Scientist: The target is the Bcl-2 homology region 1-3 domain-containing protein from Lottia gigantea: MTFKVRLKPSDDELSNFVATAGETLEKHYPHVYSDVSRKMATTMSSPEVVKSAITTILEAIFRCDINWGKLLSLLAITSSFALECVLQGHAEYVDNLVECVVYFVSYNINEWLQVQGGWVGILLLIS

The starting minibinder is: DLDEVLERLGKVVERLAKDSDNPDIKIFIFILGFFIMFYLGSALGSSSDKPEKFFEKFVKKLAKSSGDENIAKLVAEFFKAALK

Backbone model:
């Protein structure tokens, strides 16, 4: 299955960033991509289903280590879940999705992020 | 309706950023919010809106919500750097 971002025809830098995030997910985490496809086939039937699905995936991604590519993948995966919630008529579940991801990052990623020097660290790395 | 979804997302981002005392988490919340808004706009929008327009709208909401212009500038610099 292809992770597809529906972008306007454009050479602009933001479109390239989104496409790079999707490509990074496929390249570095092929098993997670397959699991995301399966989870997104699940009906978004309740906020609890959405939270359980995203949490399971994020735990798998960050099980062994943390790096900036995995954080980029987190952004892409969360966005895909948000889109699916909207397409299934449950835009209100996006609130729960975002809260869940913010909580996950706060409790599991924040210490690593501080060791990297905060978001300034990513600016030096990708420049 | 895309506008309603983006409005709802903006409110969640504002609330979560306000509730956080951690600057790095605040920045993450706004980066996440922007990425989702951009992705939804691209996937669900007509061809009339440009990514720059979504980015400007997001940065304005960030500045209002946080009361901190420096966070908005940091997010803008993050995306400028990320696109290189």
């Amino acid at each position: 299955m292809t992770f597809k971002v529906r972008l306007k025809p454009s050479d602009d830098e933001l479109s390239n960033f989104v496409a790079t995030a999707g490509e990074t997910l496929e390249k570095h985490y092929p098993h997670v991509y397959s699991d995301v496809s399966r989870k997104m086939a699940t009906t978004m039937s309740s906020p609890e289903v959405v939270k359980s699905a995203i949490t399971t995936i994020l735990e798998a991604i960050f099980r062994c280590d943390i790096n900036w590519g995995k954080l980029l993948s987190l952004l892409a995966i969360t966005s895909s879940f948000a889109l699916e919630c909207v397409l299934q008529g449950h835009a209100e579940y996006v609130d729960n999705l975002v809260e869940c991801v913010v909580y996950f990052v706060s409790y599991n990623i924040n210490e690593w992020l501080q060791v990297q020097g905060g978001w300034v660290g990513i600016l030096l790395l990708i420049s | 309706d895309l506008d309603e979804v983006l409005e709802r997302l903006g409110k969640v981002v504002e609330r979560l950023a306000k509730d956080s005392d951690n600057p790095d988490i605040k920045i993450f919340i706004f980066i996440l919010g922007f990425f989702i808004m951009f992705y939804l706009g691209s996937a669900l929008g007509s061809s009339s809106d440009k990514p720059e327009k979504f980015f400007e709208k997001f940065v304005k909401k960030l500045a209002k919500s946080s009361g901190d212009e420096n966070i908005a500038k940091l997010v803008a610099e993050f995306f400028k750097a990320a696109l290189k």

Colleague: The structures and binding effects here, however plausible, are computed rather than measured.

Scientist: Suppose we put F78M and A81H into the binder's fourth helix. F78 lies against target W119, I122 and L123, and A81 against I126. What happens to binding?

Colleague: Probably little change from the starting design, our reference. M78 keeps target I122 and L123 but leaves W119, while H81 hydrogen-bonds to I126's backbone. Loss and gain may cancel.

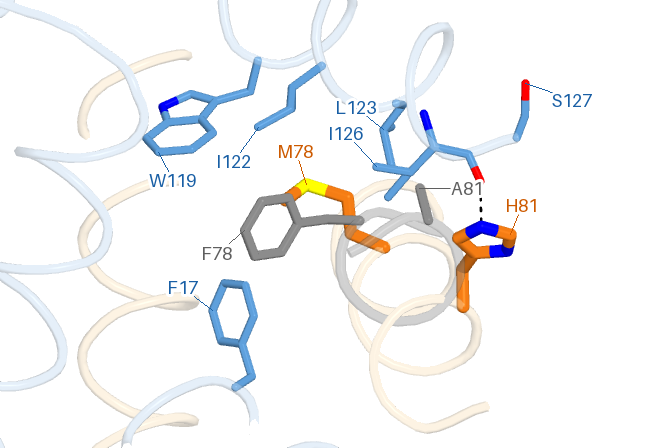
F78M and A81H near target W119, I122, L123 and I126, with old side chains gray, new ones orange and target residues blue. Only one of the repeated predictions is pictured each time, with dashes for its possible hydrogen bonds; the text counts only contacts that most of the models share.

Scientist: Now pair F78M with I27A, where binder I27 touches target W119. Does this mutant retain, exceed or fall short of the reference's binding?

Colleague: It is predicted to retain it. The pose shifts, A27 still reaches target W119, and M78 moves to F17. Neither larger side chain seems essential.

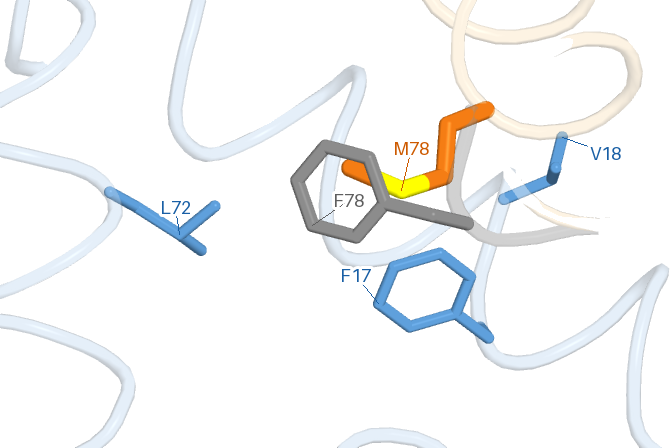
F78M near target F17, V18 and L72, with the old binder overlaid on the new pose.

Scientist: In helix 2, F35 sits among target V18, A21, L75, A76 and S79, and L40 meets L83. Will F35Y with L40Q engage the target more strongly?

Colleague: No, less strongly, by prediction. Y35 and Q40 hydrogen-bond to the backbones of target V18 and A82, respectively. Those bonds may not repay the cost of taking polar groups from water into largely nonpolar surroundings.

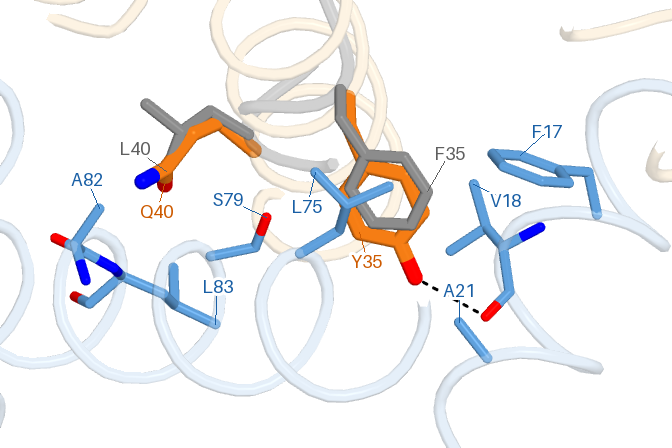
F35Y and L40Q near target V18, A21, L75, A82 and L83.

Scientist: Binder P51 touches target D12 and L14, and F79 touches L14 and F17. Does P51T with F79L strengthen binding?

Colleague: No, predicted binding stays about the same. Neither replacement holds a steady contact, suggesting the old ones contribute little.

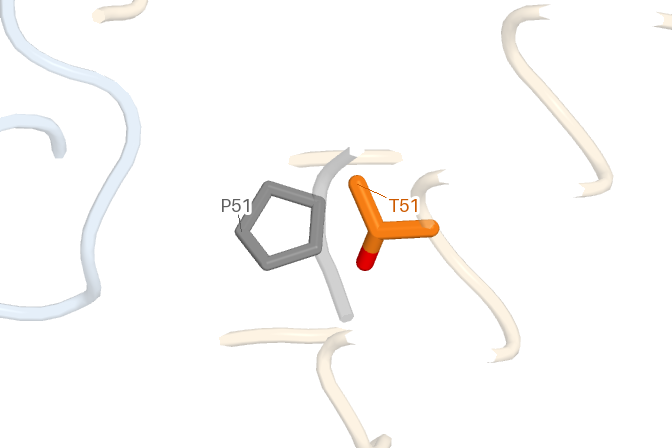
P51T, with the old binder overlaid on the new pose and no target residue near enough to draw.

Scientist: Rank L74I with A82K against the reference. Binder L74 grazes target L123, and A82 rests on F17.

Colleague: They look equivalent in the predictions. The pose shifts, I74 settles against target L123, and K82 has no lasting partner, perhaps an even trade.

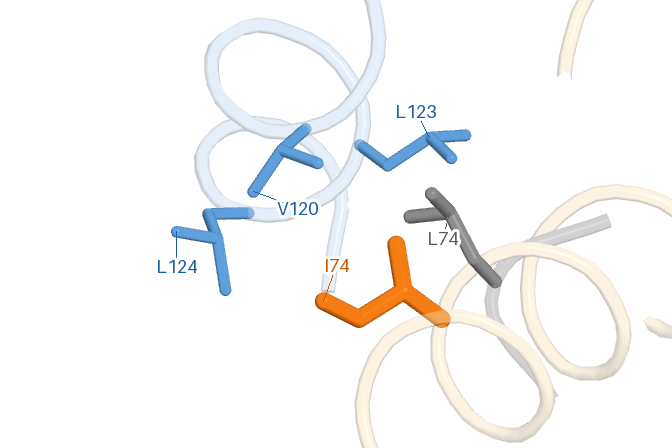
L74I near target V120, L123 and L124.

Scientist: Suppose we introduce N22S and L83N. Binder N22 hydrogen-bonds to target N110, and L83 contacts E13, L14 and F17.

Colleague: Little change is expected. Serine's hydroxyl preserves the bond, while N83 keeps only target E13. The nonpolar contact with L14 and F17 again looks dispensable.

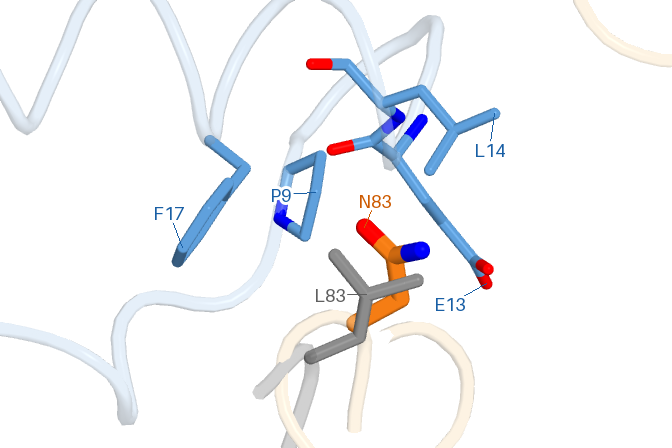
L83N near target E13, L14 and F17.

Scientist: How does S42E with A82V compare? Binder S42 skims target R6 and L7, while A82 has that F17 contact.

Colleague: It should retain the reference's binding, by prediction. The pose shifts, with E42 only brushing target L7, and V82 brushing E13, L14 and I126. Both positions seem peripheral.

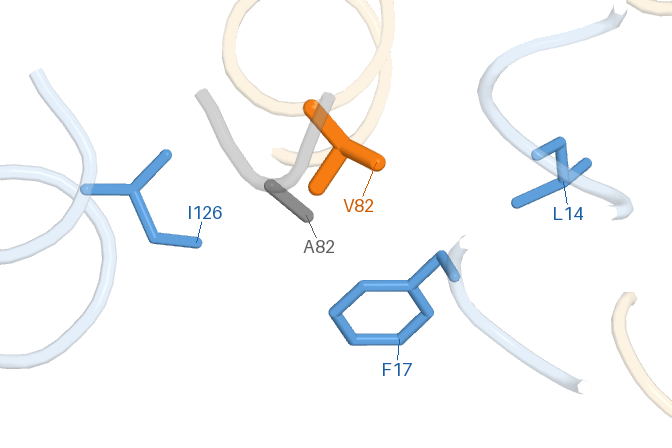
A82V near target L14, F17 and I126.

Scientist: Binder Y39 lies against target F3, S79, S80 and L83, while E77 hardly reaches L123. Will Y39K with E77I engage more strongly?

Colleague: Yes, it is predicted to, and it becomes the reference. K39 keeps target S79 and L83. The pose shifts, putting I77 against target D11, L14 and S15, with a backbone hydrogen bond to S15. Binder D24 also gains a hydrogen bond to target Q114. Trading a charge for a nonpolar side chain may help helix 4 settle here, but neither mutation is tested alone.

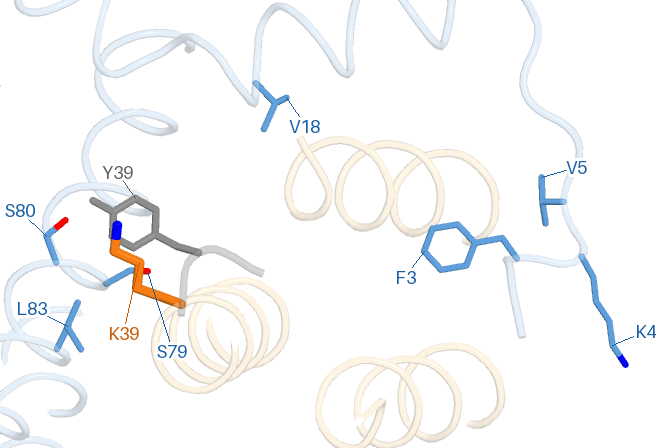
Y39K near target F3, S79, S80 and L83.

Scientist: Binder F28 now contacts target L74, L75, V101, V102, V105 and W119, while A72 grazes V5. Does F28L with A72S strengthen binding?

Colleague: No, computed binding stays about the same. L28 keeps just target V105 and W119, and S72 still grazes V5. Apparently this hydrophobic patch doesn't require a ring.

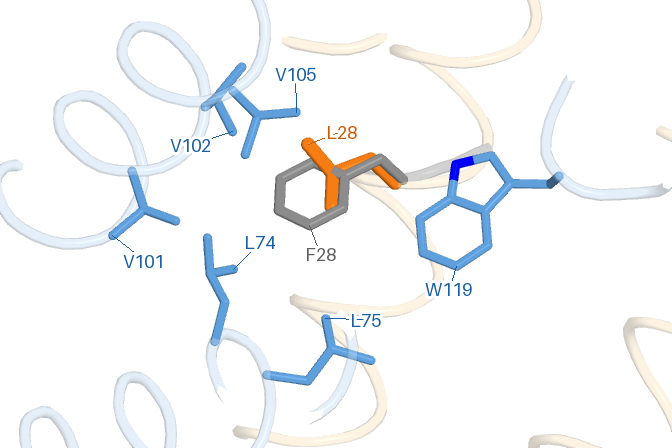
F28L near target L74, L75, V101, V102, V105 and W119.

Scientist: Binder L16, in helix 1, rests on target E99, and I27 on W119. Which binds more strongly, L16D with I27E or the reference?

Colleague: The reference, according to the predictions. D16 only skims target V98, and E27 stays on W119. Binder D24 loses hydrogen bonds to target Q114 and W119. Acids may be poorly suited beside acidic E99 and a nonpolar ring.

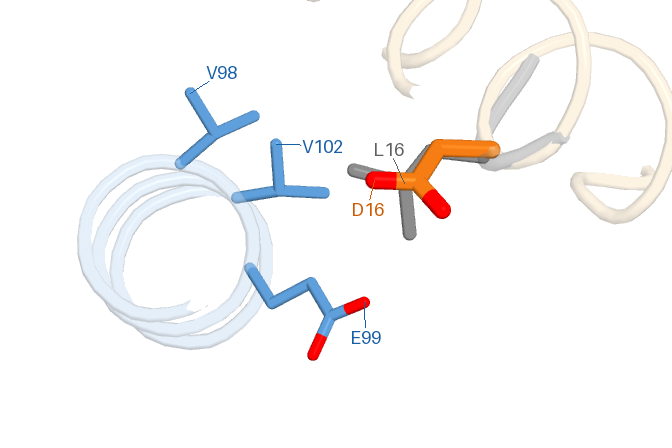
L16D near target V98, E99 and V102.

Scientist: Suppose instead we combine L16A with F78W. In this reference, binder F78 sits among target V18, L72, L75 and W119.

Colleague: Binding would probably weaken. A16 loses contact, W78 exchanges target V18 for I122, and the pose shifts, costing binder D24 the same bonds. Either the missing leucine or the bulkier ring could be responsible.

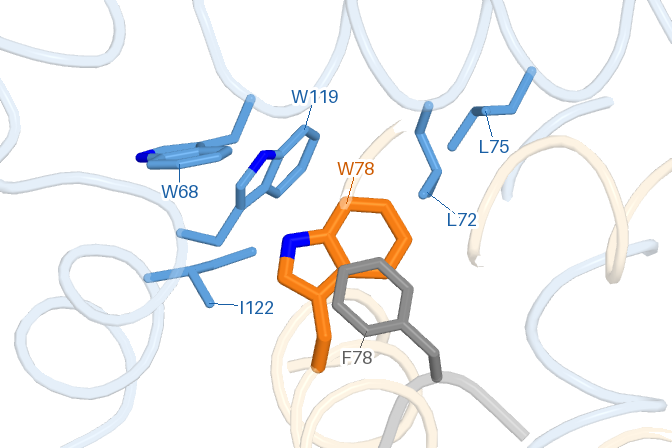
F78W near target L72, L75, W119 and I122, with the old binder overlaid on the new pose.

Scientist: Binder R15 forms a salt bridge with target E99, and I29 touches V102. Does R15H with I29W match, exceed or fall short of the reference?

Colleague: It falls short in the predictions. W29 spreads across target V98, E99 and V102, but H15 makes no steady contact. Histidine is shorter and mostly uncharged, so the lost bridge may matter, though tryptophan could also crowd the site.

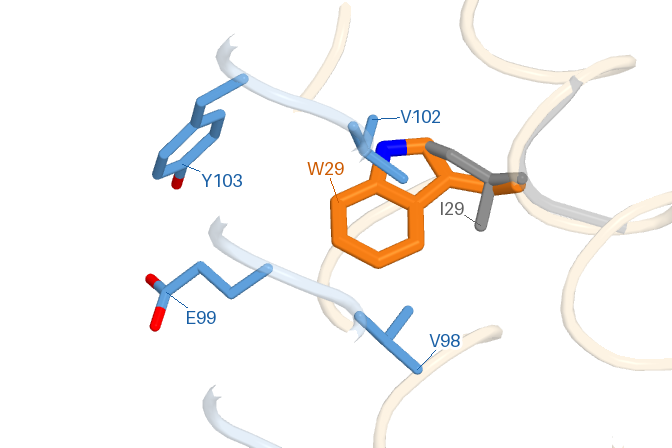
I29W near target V98, E99, V102 and Y103.

Scientist: Will F28H with F78L engage more strongly? Both binder rings sit in those hydrophobic patches around target L75 and W119.

Colleague: No, about as strongly, as modelled. H28 touches target V102, V105 and W119, and L78 only V18. Binder A81 gains a backbone hydrogen bond to target S15. Both positions seem to tolerate smaller side chains.

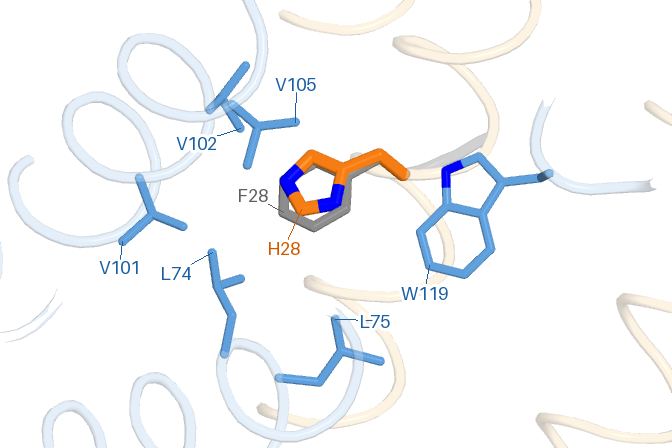
F28H near target V101, V102, V105 and W119.

Scientist: Binder E69 grazes target V5, and F79 now has no steady partner. Does E69V with F79Y strengthen binding?

Colleague: No, it is expected to stay about level. Neither new residue holds onto the target, which plausibly explains the indifference.

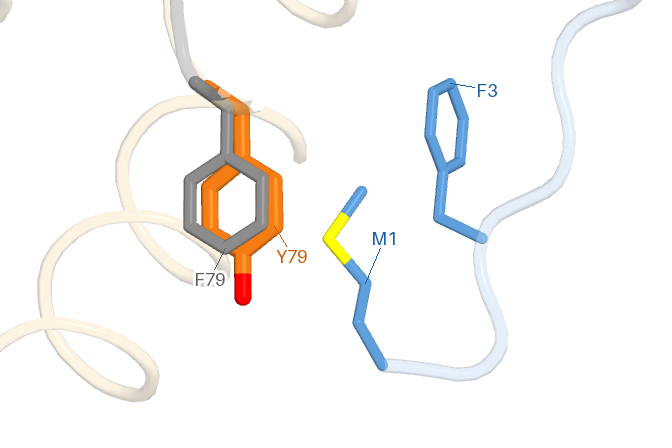
F79Y near target M1 and F3.

Scientist: Rank I36R with L40I against the reference. Binder I36 nestles against target S79 and A82, and L40 against L83 and V86.

Colleague: The reference is predicted to bind far more strongly. The mutant has no reliable pose, so its contacts are unknown. I suspect a long, charged arginine fits badly against those small residues, but isoleucine's different branching could contribute.

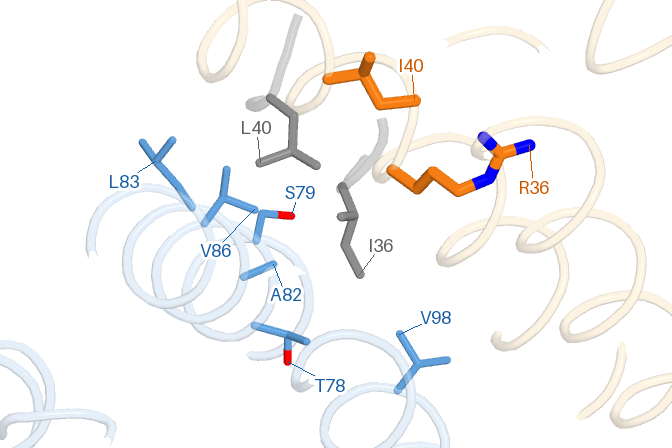
I36R and L40I overlaid on the earlier design's pose, near target S79, A82, L83 and V86.

Scientist: Suppose F28L, at the patch around target V105 and W119, comes with F38V. Binder F38 currently has no steady target contact.

Colleague: Binding would likely improve, and this becomes the reference. L28 again keeps target V105 and W119, while V38 holds no contact, so the contacts don't explain the gain. F28L was neutral alongside A72S, which hints at F38V or the combination without isolating either.

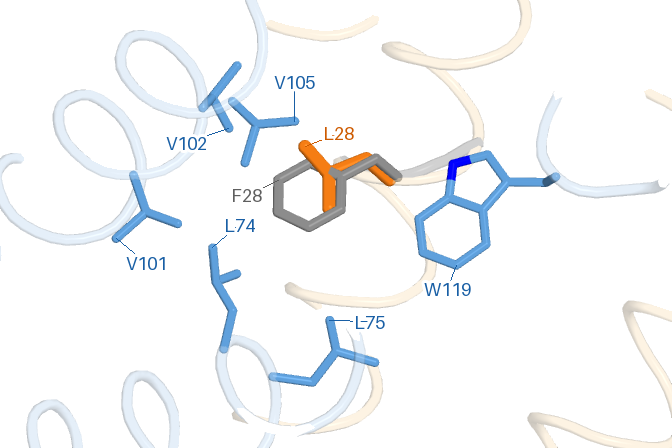
F28L near target L75, V102, V105 and W119.

Scientist: Binder R8 forms a salt bridge with target D95. D24 touches target L113 and G118 and hydrogen-bonds to Q114 and W119. Where does R8I with D24F stand against the reference?

Colleague: Far short of it, by prediction. I8 loses contact, though binder R15 picks up target D95. F24 lies against target L113, Q114 and G118 and keeps its backbone bond to W119, but its ring cannot replace aspartate's hydrogen bonds. Losing either polar anchor, or both, could explain the drop.

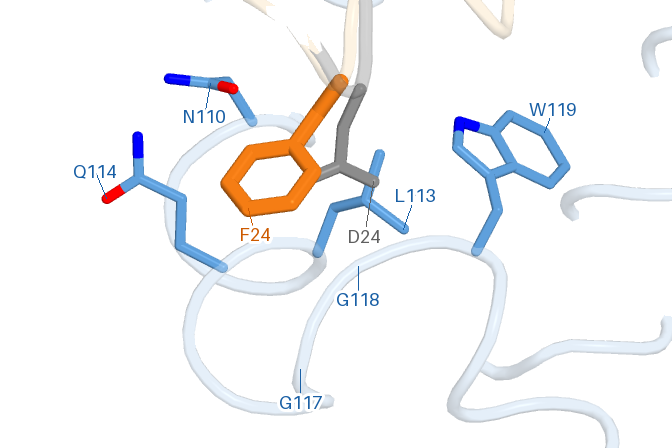
D24F near target L113, Q114, G118 and W119.

Scientist: Which design comes out best overall?

Colleague: The one carrying Y39K, E77I, F28L and F38V. It has a confidently modelled interface and is predicted to bind better than the start: DLDEVLERLGKVVERLAKDSDNPDIKILIFILGFFIMVKLGSALGSSSDKPEKFFEKFVKKLAKSSGDENIAKLVAIFFKAALK

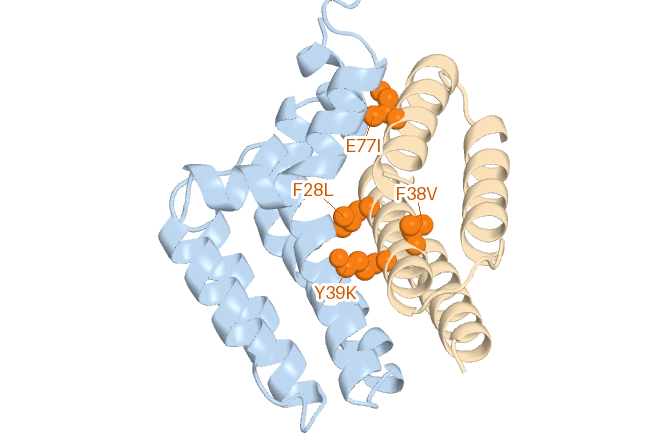
The final complex, with the target pale blue, the binder pale orange and changed side chains as orange spheres.

Scientist: So what does this target want from a binder?

Colleague: The predictions favor a mostly nonpolar face on helix 2, with binder L32, F35, I36 and L40 along target L75, T78, S79, A82, L83 and V86. In helix 4, they favor I77 against target L14 and S15, with F78 alongside. Polar anchors surround this core: binder R8 and R15 pair with target D95 and E99, and D24 bonds to Q114 and W119. Binder positions 28 and 38 do well with smaller aliphatic side chains, and 39 accepts lysine.

Because mutations come in pairs, the warnings are tentative. The predictions discourage polar or charged groups at binder 35, 36 and 40, shrinking L16 or making it acidic, an acid at 27, tryptophan at 29 or 78, and removing the polar anchors.